Interviewer: The target is ketohydroxyglutarate aldolase from Micrococcaceae, possibly just one domain of it: MSQRVTVTLTEPYAERSAEVAEQLATAGMTVERVLPTLAMVTGTIAPERLAGLEAIGGVASVTAEQIYHLPDPDSGLQ

The starting binder is a nanobody, numbered sequentially along its chain: DVQLQASGGGSVQAGGSLRLSCVASQNLNDLVFMGWYRQVPGSQRERVALISRRRSSYAGSVEGRFTISRDNAKNSIYLQMNNLKPEDSAVYYCRALASQSYWGQGTQVTVSS

Where do they meet?

Designer: The nanobody's CDR1, CDR2 and framework cover a target helix bearing A18, E19, E22, A25 and T26. CDR3 runs alongside the target's T30 to V34 strand. All structures here are computed, so every effect on binding is a prediction, not a measurement.

Interviewer: Take R55->A/S99->E. Binder R55 forms salt bridges with target E19 and E22, while S99 makes a backbone hydrogen bond with target V34. Does binding become more favourable?

Designer: Predicted favourability goes down against the starting design, our incumbent. The mutant has no reliable placement. Losing positive charge beside two glutamates is a plausible cause, but the mutations come together.

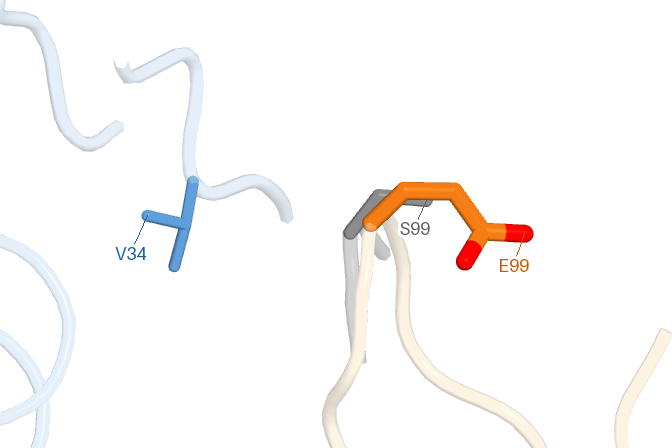
S99->E near target V34, with the old side chain gray, the new one orange and target residues blue. Each close-up shows one of several predicted models, with close polar atoms joined by dashes; only those that persist from model to model count as bonds in the text.

Interviewer: Binder S101 rests against target E32, their backbones hydrogen-bonded. How does S101->M stack up?

Designer: Behind the incumbent in predicted binding, with its position uncertain. Methionine may be too long where the backbones approach so closely.

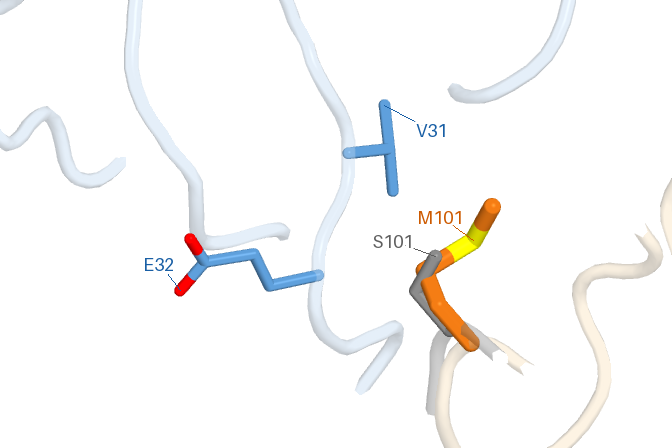
S101->M beside target V31 and E32.

Interviewer: In CDR2, S52 hydrogen-bonds to target E22. How does S52->G compare in affinity?

Designer: It is predicted to fall short, and no clear binding arrangement emerges. Glycine lacks the hydroxyl that donates that bond, which probably matters.

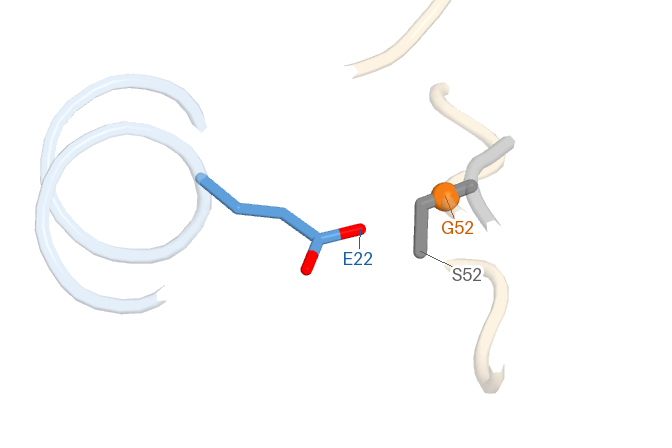
S52->G near target E22.

Interviewer: Does R55->A alone, removing the arginine that pairs with target E19 and E22, retain less affinity?

Designer: Yes, the model expects less, and cannot place it reliably. This mutation suffices for a setback, presumably because the acidic helix needs that positive partner.

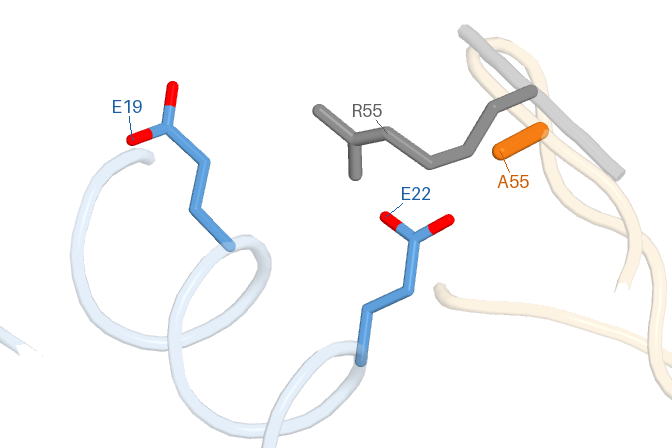
R55->A near target E19 and E22.

Interviewer: What does S52->F, replacing the hydrogen-bond donor to target E22, do to binding?

Designer: Binding is predicted to weaken, with no settled orientation. A bulky, nonpolar ring seems a poor neighbour for a carboxylate.

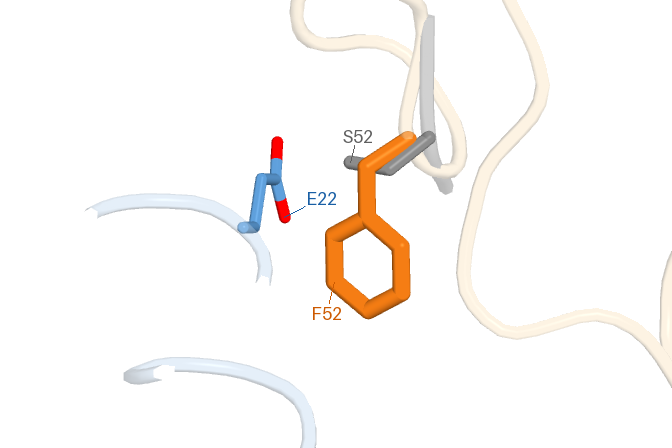
S52->F near target E22, overlaid on the earlier design's pose.

Interviewer: In CDR3, L97 nestles against target V31 and V34. Where does L97->P stand?

Designer: Behind in predicted binding, and its docking is uncertain. Proline has less reach and constrains the backbone, either of which could spoil that hydrophobic contact.

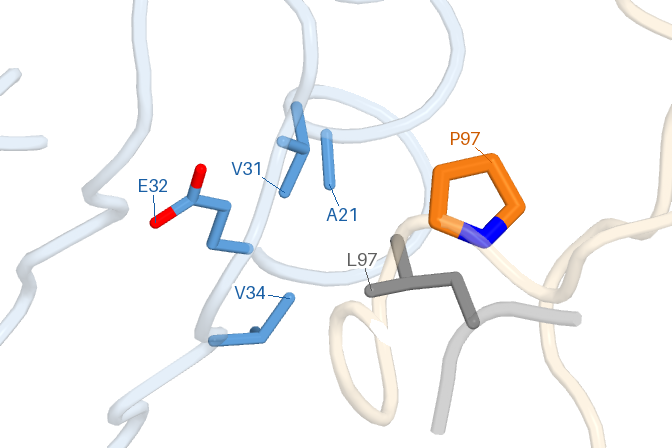
L97->P overlaid on the earlier pose, with target A21, V31, E32 and V34.

Interviewer: And how does L97->R compare, at the leucine touching those same valines?

Designer: Its predicted affinity falls short, again without a dependable placement. Arginine has reach but brings charge to a greasy patch. Both substitutions suggest leucine's nonpolar shape matters.

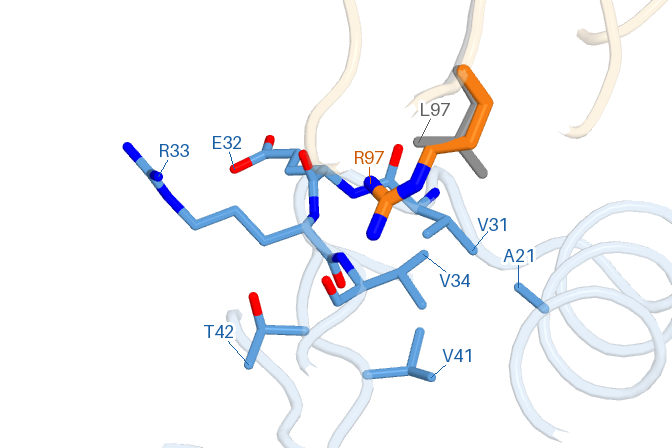
L97->R overlaid on the earlier pose, with target A21, V31 to V34, V41 and T42.

Interviewer: Binder S52 bonds to target E22, and S57 only grazes target T26. Does S52->R/S57->V retain less affinity?

Designer: Yes, in the prediction, and the complex is poorly defined. Arginine could complement E22 but may not fit in serine's space. The valine's share is unknown.

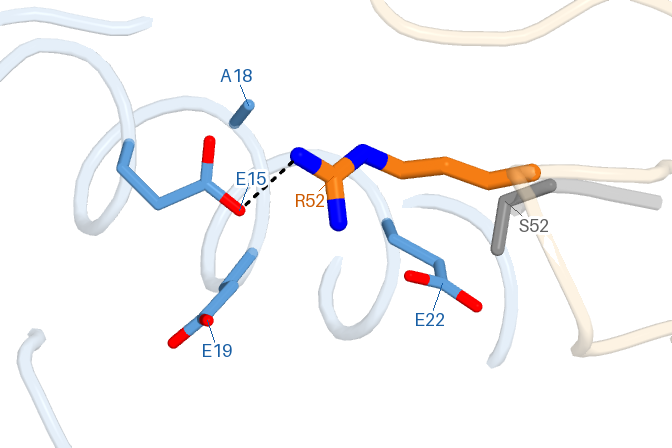
S52->R with target E15, A18, E19 and E22.

Interviewer: Binder R54 forms a salt bridge with target E19. How does R54->Y affect binding?

Designer: Computed favourability drops, and the binder finds no convincing position. Tyrosine can hydrogen-bond but cannot replace the charge, a likely explanation.

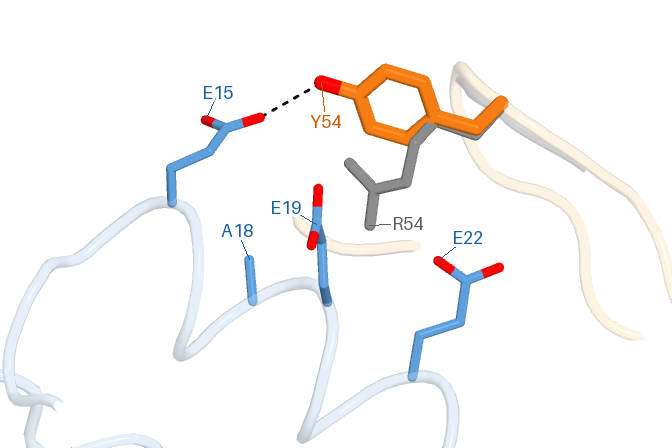
R54->Y with target E15, A18, E19 and E22.

Interviewer: Binder S99 and S101 make backbone bonds to target V34 and E32, respectively. How does S99->E/S101->A stack up?

Designer: Ahead in predicted binding, so it becomes the incumbent. Both bonds persist, and A101 still lies against E32. Backbone bonds can survive side-chain changes, but these unchanged contacts don't explain the gain, and neither mutation can take sole credit.

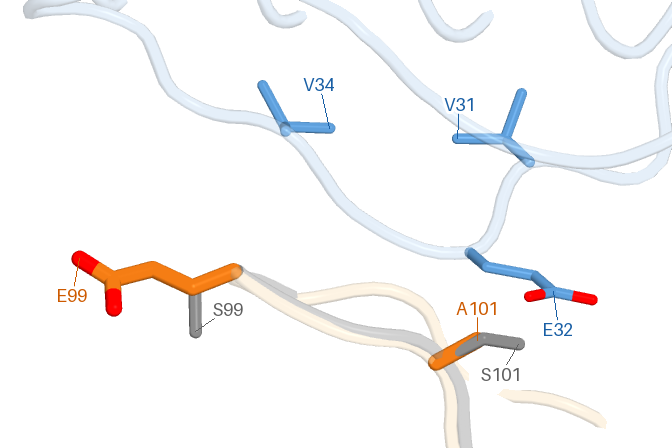
S99->E/S101->A with target V31, E32 and V34.

Interviewer: In this incumbent, R53 forms a salt bridge with target E15, and E99 bonds to target V34's backbone. How does R53->G/E99->R compare?

Designer: It falls far short in predicted affinity, with no trustworthy placement. The lost bridge, a floppier CDR2 or the charge reversal at 99 could each contribute.

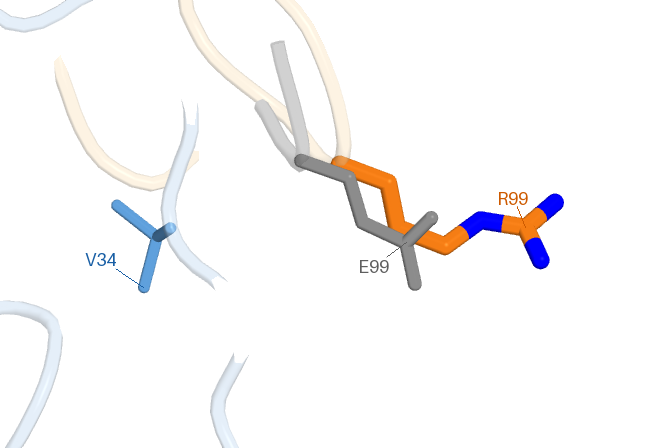
E99->R near target V34.

Interviewer: Binder A98 just brushes target V34. Does A98->I retain less affinity?

Designer: Yes, much less is predicted, and its docking is unresolved. So faint a contact doesn't explain that. Perhaps the branched side chain disturbs CDR3's shape.

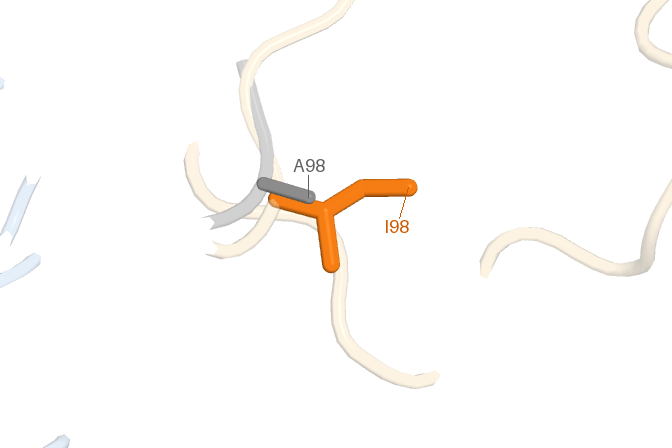
A98->I, with no target residue close enough to draw.

Interviewer: What does R53->K do to binding, given the arginine's bridge to target E15?

Designer: Predicted binding is essentially unaffected, and the incumbent stays. Lysine keeps the charge but makes no lasting target contact, so that particular bridge looks dispensable.

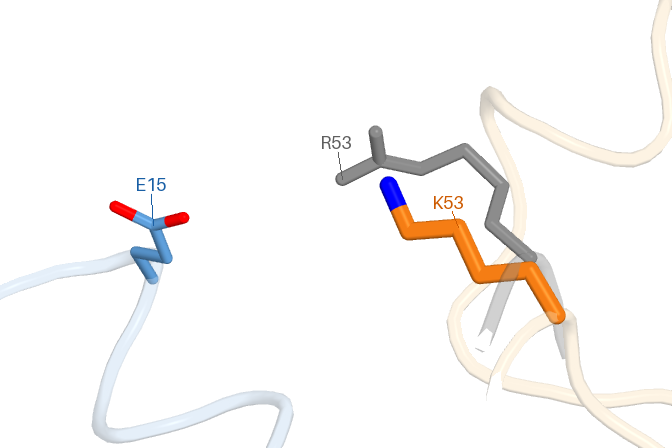
R53->K near target E15.

Interviewer: Where does S52->T stand, changing the serine bonded to target E22?

Designer: Behind in predicted binding. Threonine touches E22, but the hydrogen bond is gone. Its extra methyl may turn the hydroxyl away.

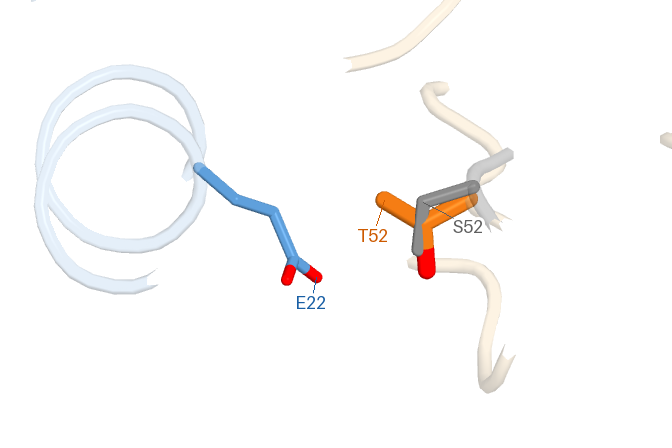
S52->T beside target E22.

Interviewer: In CDR3, R95 hydrogen-bonds to target V31's backbone. How does R95->T compare?

Designer: It outperforms the incumbent by a wide predicted margin and replaces it. T95 makes no persistent target contact, but binder framework residue W103 now leans on target T30. Removing the long arginine may let the surfaces settle together, outweighing the lost bond.

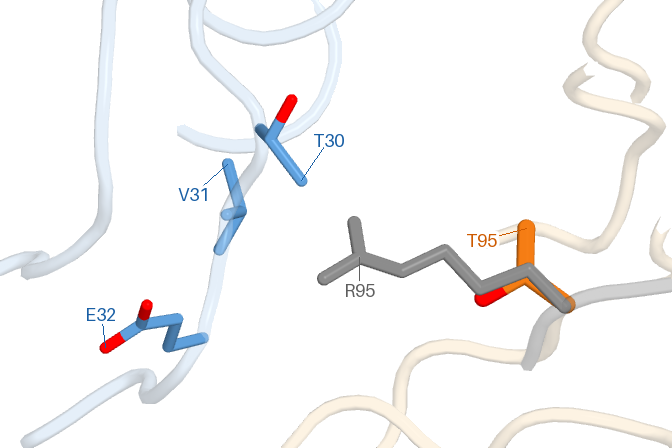
R95->T with target T30, V31 and E32.

Interviewer: Does S52->H, replacing the serine bonded to target E22, retain less affinity than this incumbent?

Designer: Yes, far less by prediction, and no placement is convincing. Histidine can donate a hydrogen bond, but its ring probably doesn't suit the space.

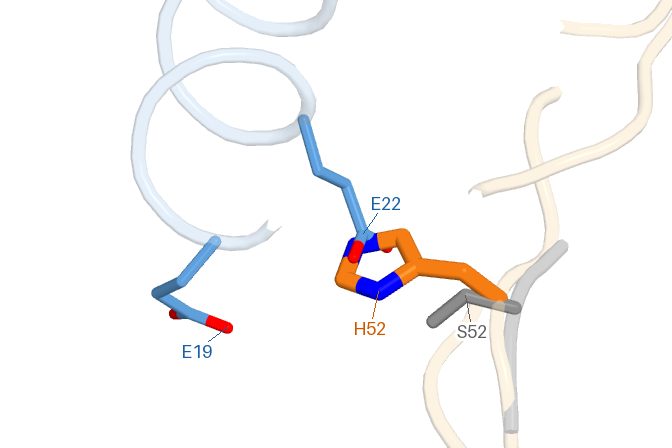
S52->H overlaid on the earlier pose, with target E19 and E22.

Interviewer: With T95 now present, how does exchanging that same serine through S52->T affect binding?

Designer: Predicted favourability goes down here too. Threonine again touches target E22 without hydrogen-bonding. Across these substitutions, the position seems to need both small size and a well-aimed hydroxyl.

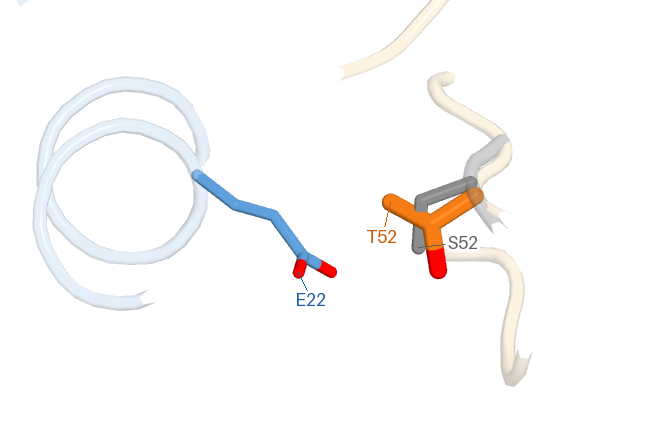
S52->T next to target E22.

Interviewer: Binder R54 pairs with target E19, while S57 skims target T26. How does R54->S/S57->T stack up?

Designer: Far behind in predicted binding. T57 now sits against T26, but S54 has no stable target contact. The lost salt bridge is the likelier cause, consistent with R54->Y, though this pair doesn't isolate it.

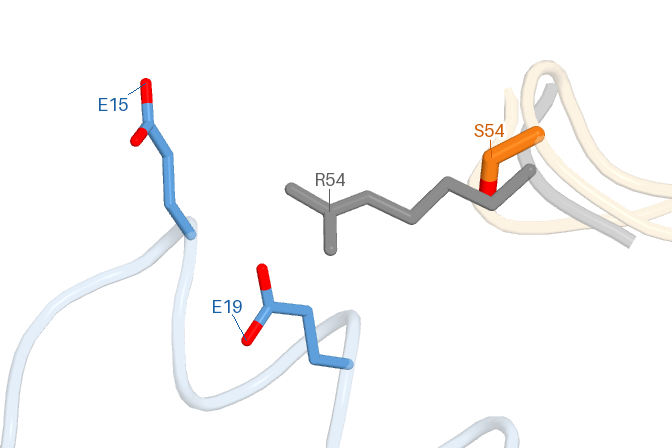
R54->S with target E15 and E19.

Interviewer: Which design is best overall?

Designer: The one carrying R95->T/S99->E/S101->A: DVQLQASGGGSVQAGGSLRLSCVASQNLNDLVFMGWYRQVPGSQRERVALISRRRSSYAGSVEGRFTISRDNAKNSIYLQMNNLKPEDSAVYYCTALAEQAYWGQGTQVTVSS

Its predicted binding is far better than the starting design's, and the modelled interface is moderately confident.

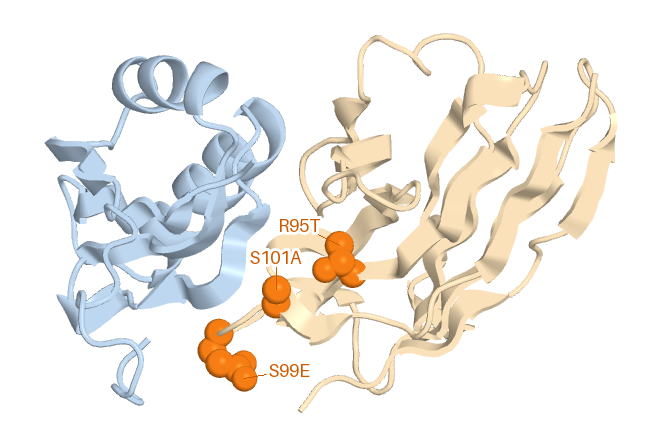
The final complex, with target pale blue, binder pale orange and side chains differing from the start as orange spheres.

Interviewer: So what does this target want from a binder?

Designer: On the helix, the predictions favour binder arginines at 54 and 55, facing target E19 and E22, and serine at 52 bonding to E22. Binder V32, F33 and L50 cover target A18 and A25, and R47 bonds to target T26's backbone, though no mutant tests those four.

Along the strand, they favour binder L97 against target V31 and V34, with E99 and A101 together maintaining the backbone bonds and Q100 bonding to target R33. They also favour the shorter threonine at 95, accompanied by binder W103 meeting target T30.

They argue against removing the charge at 54 or 55, replacing S52 even with threonine, putting proline or charge at 97, or adding bulk at 98 or 101.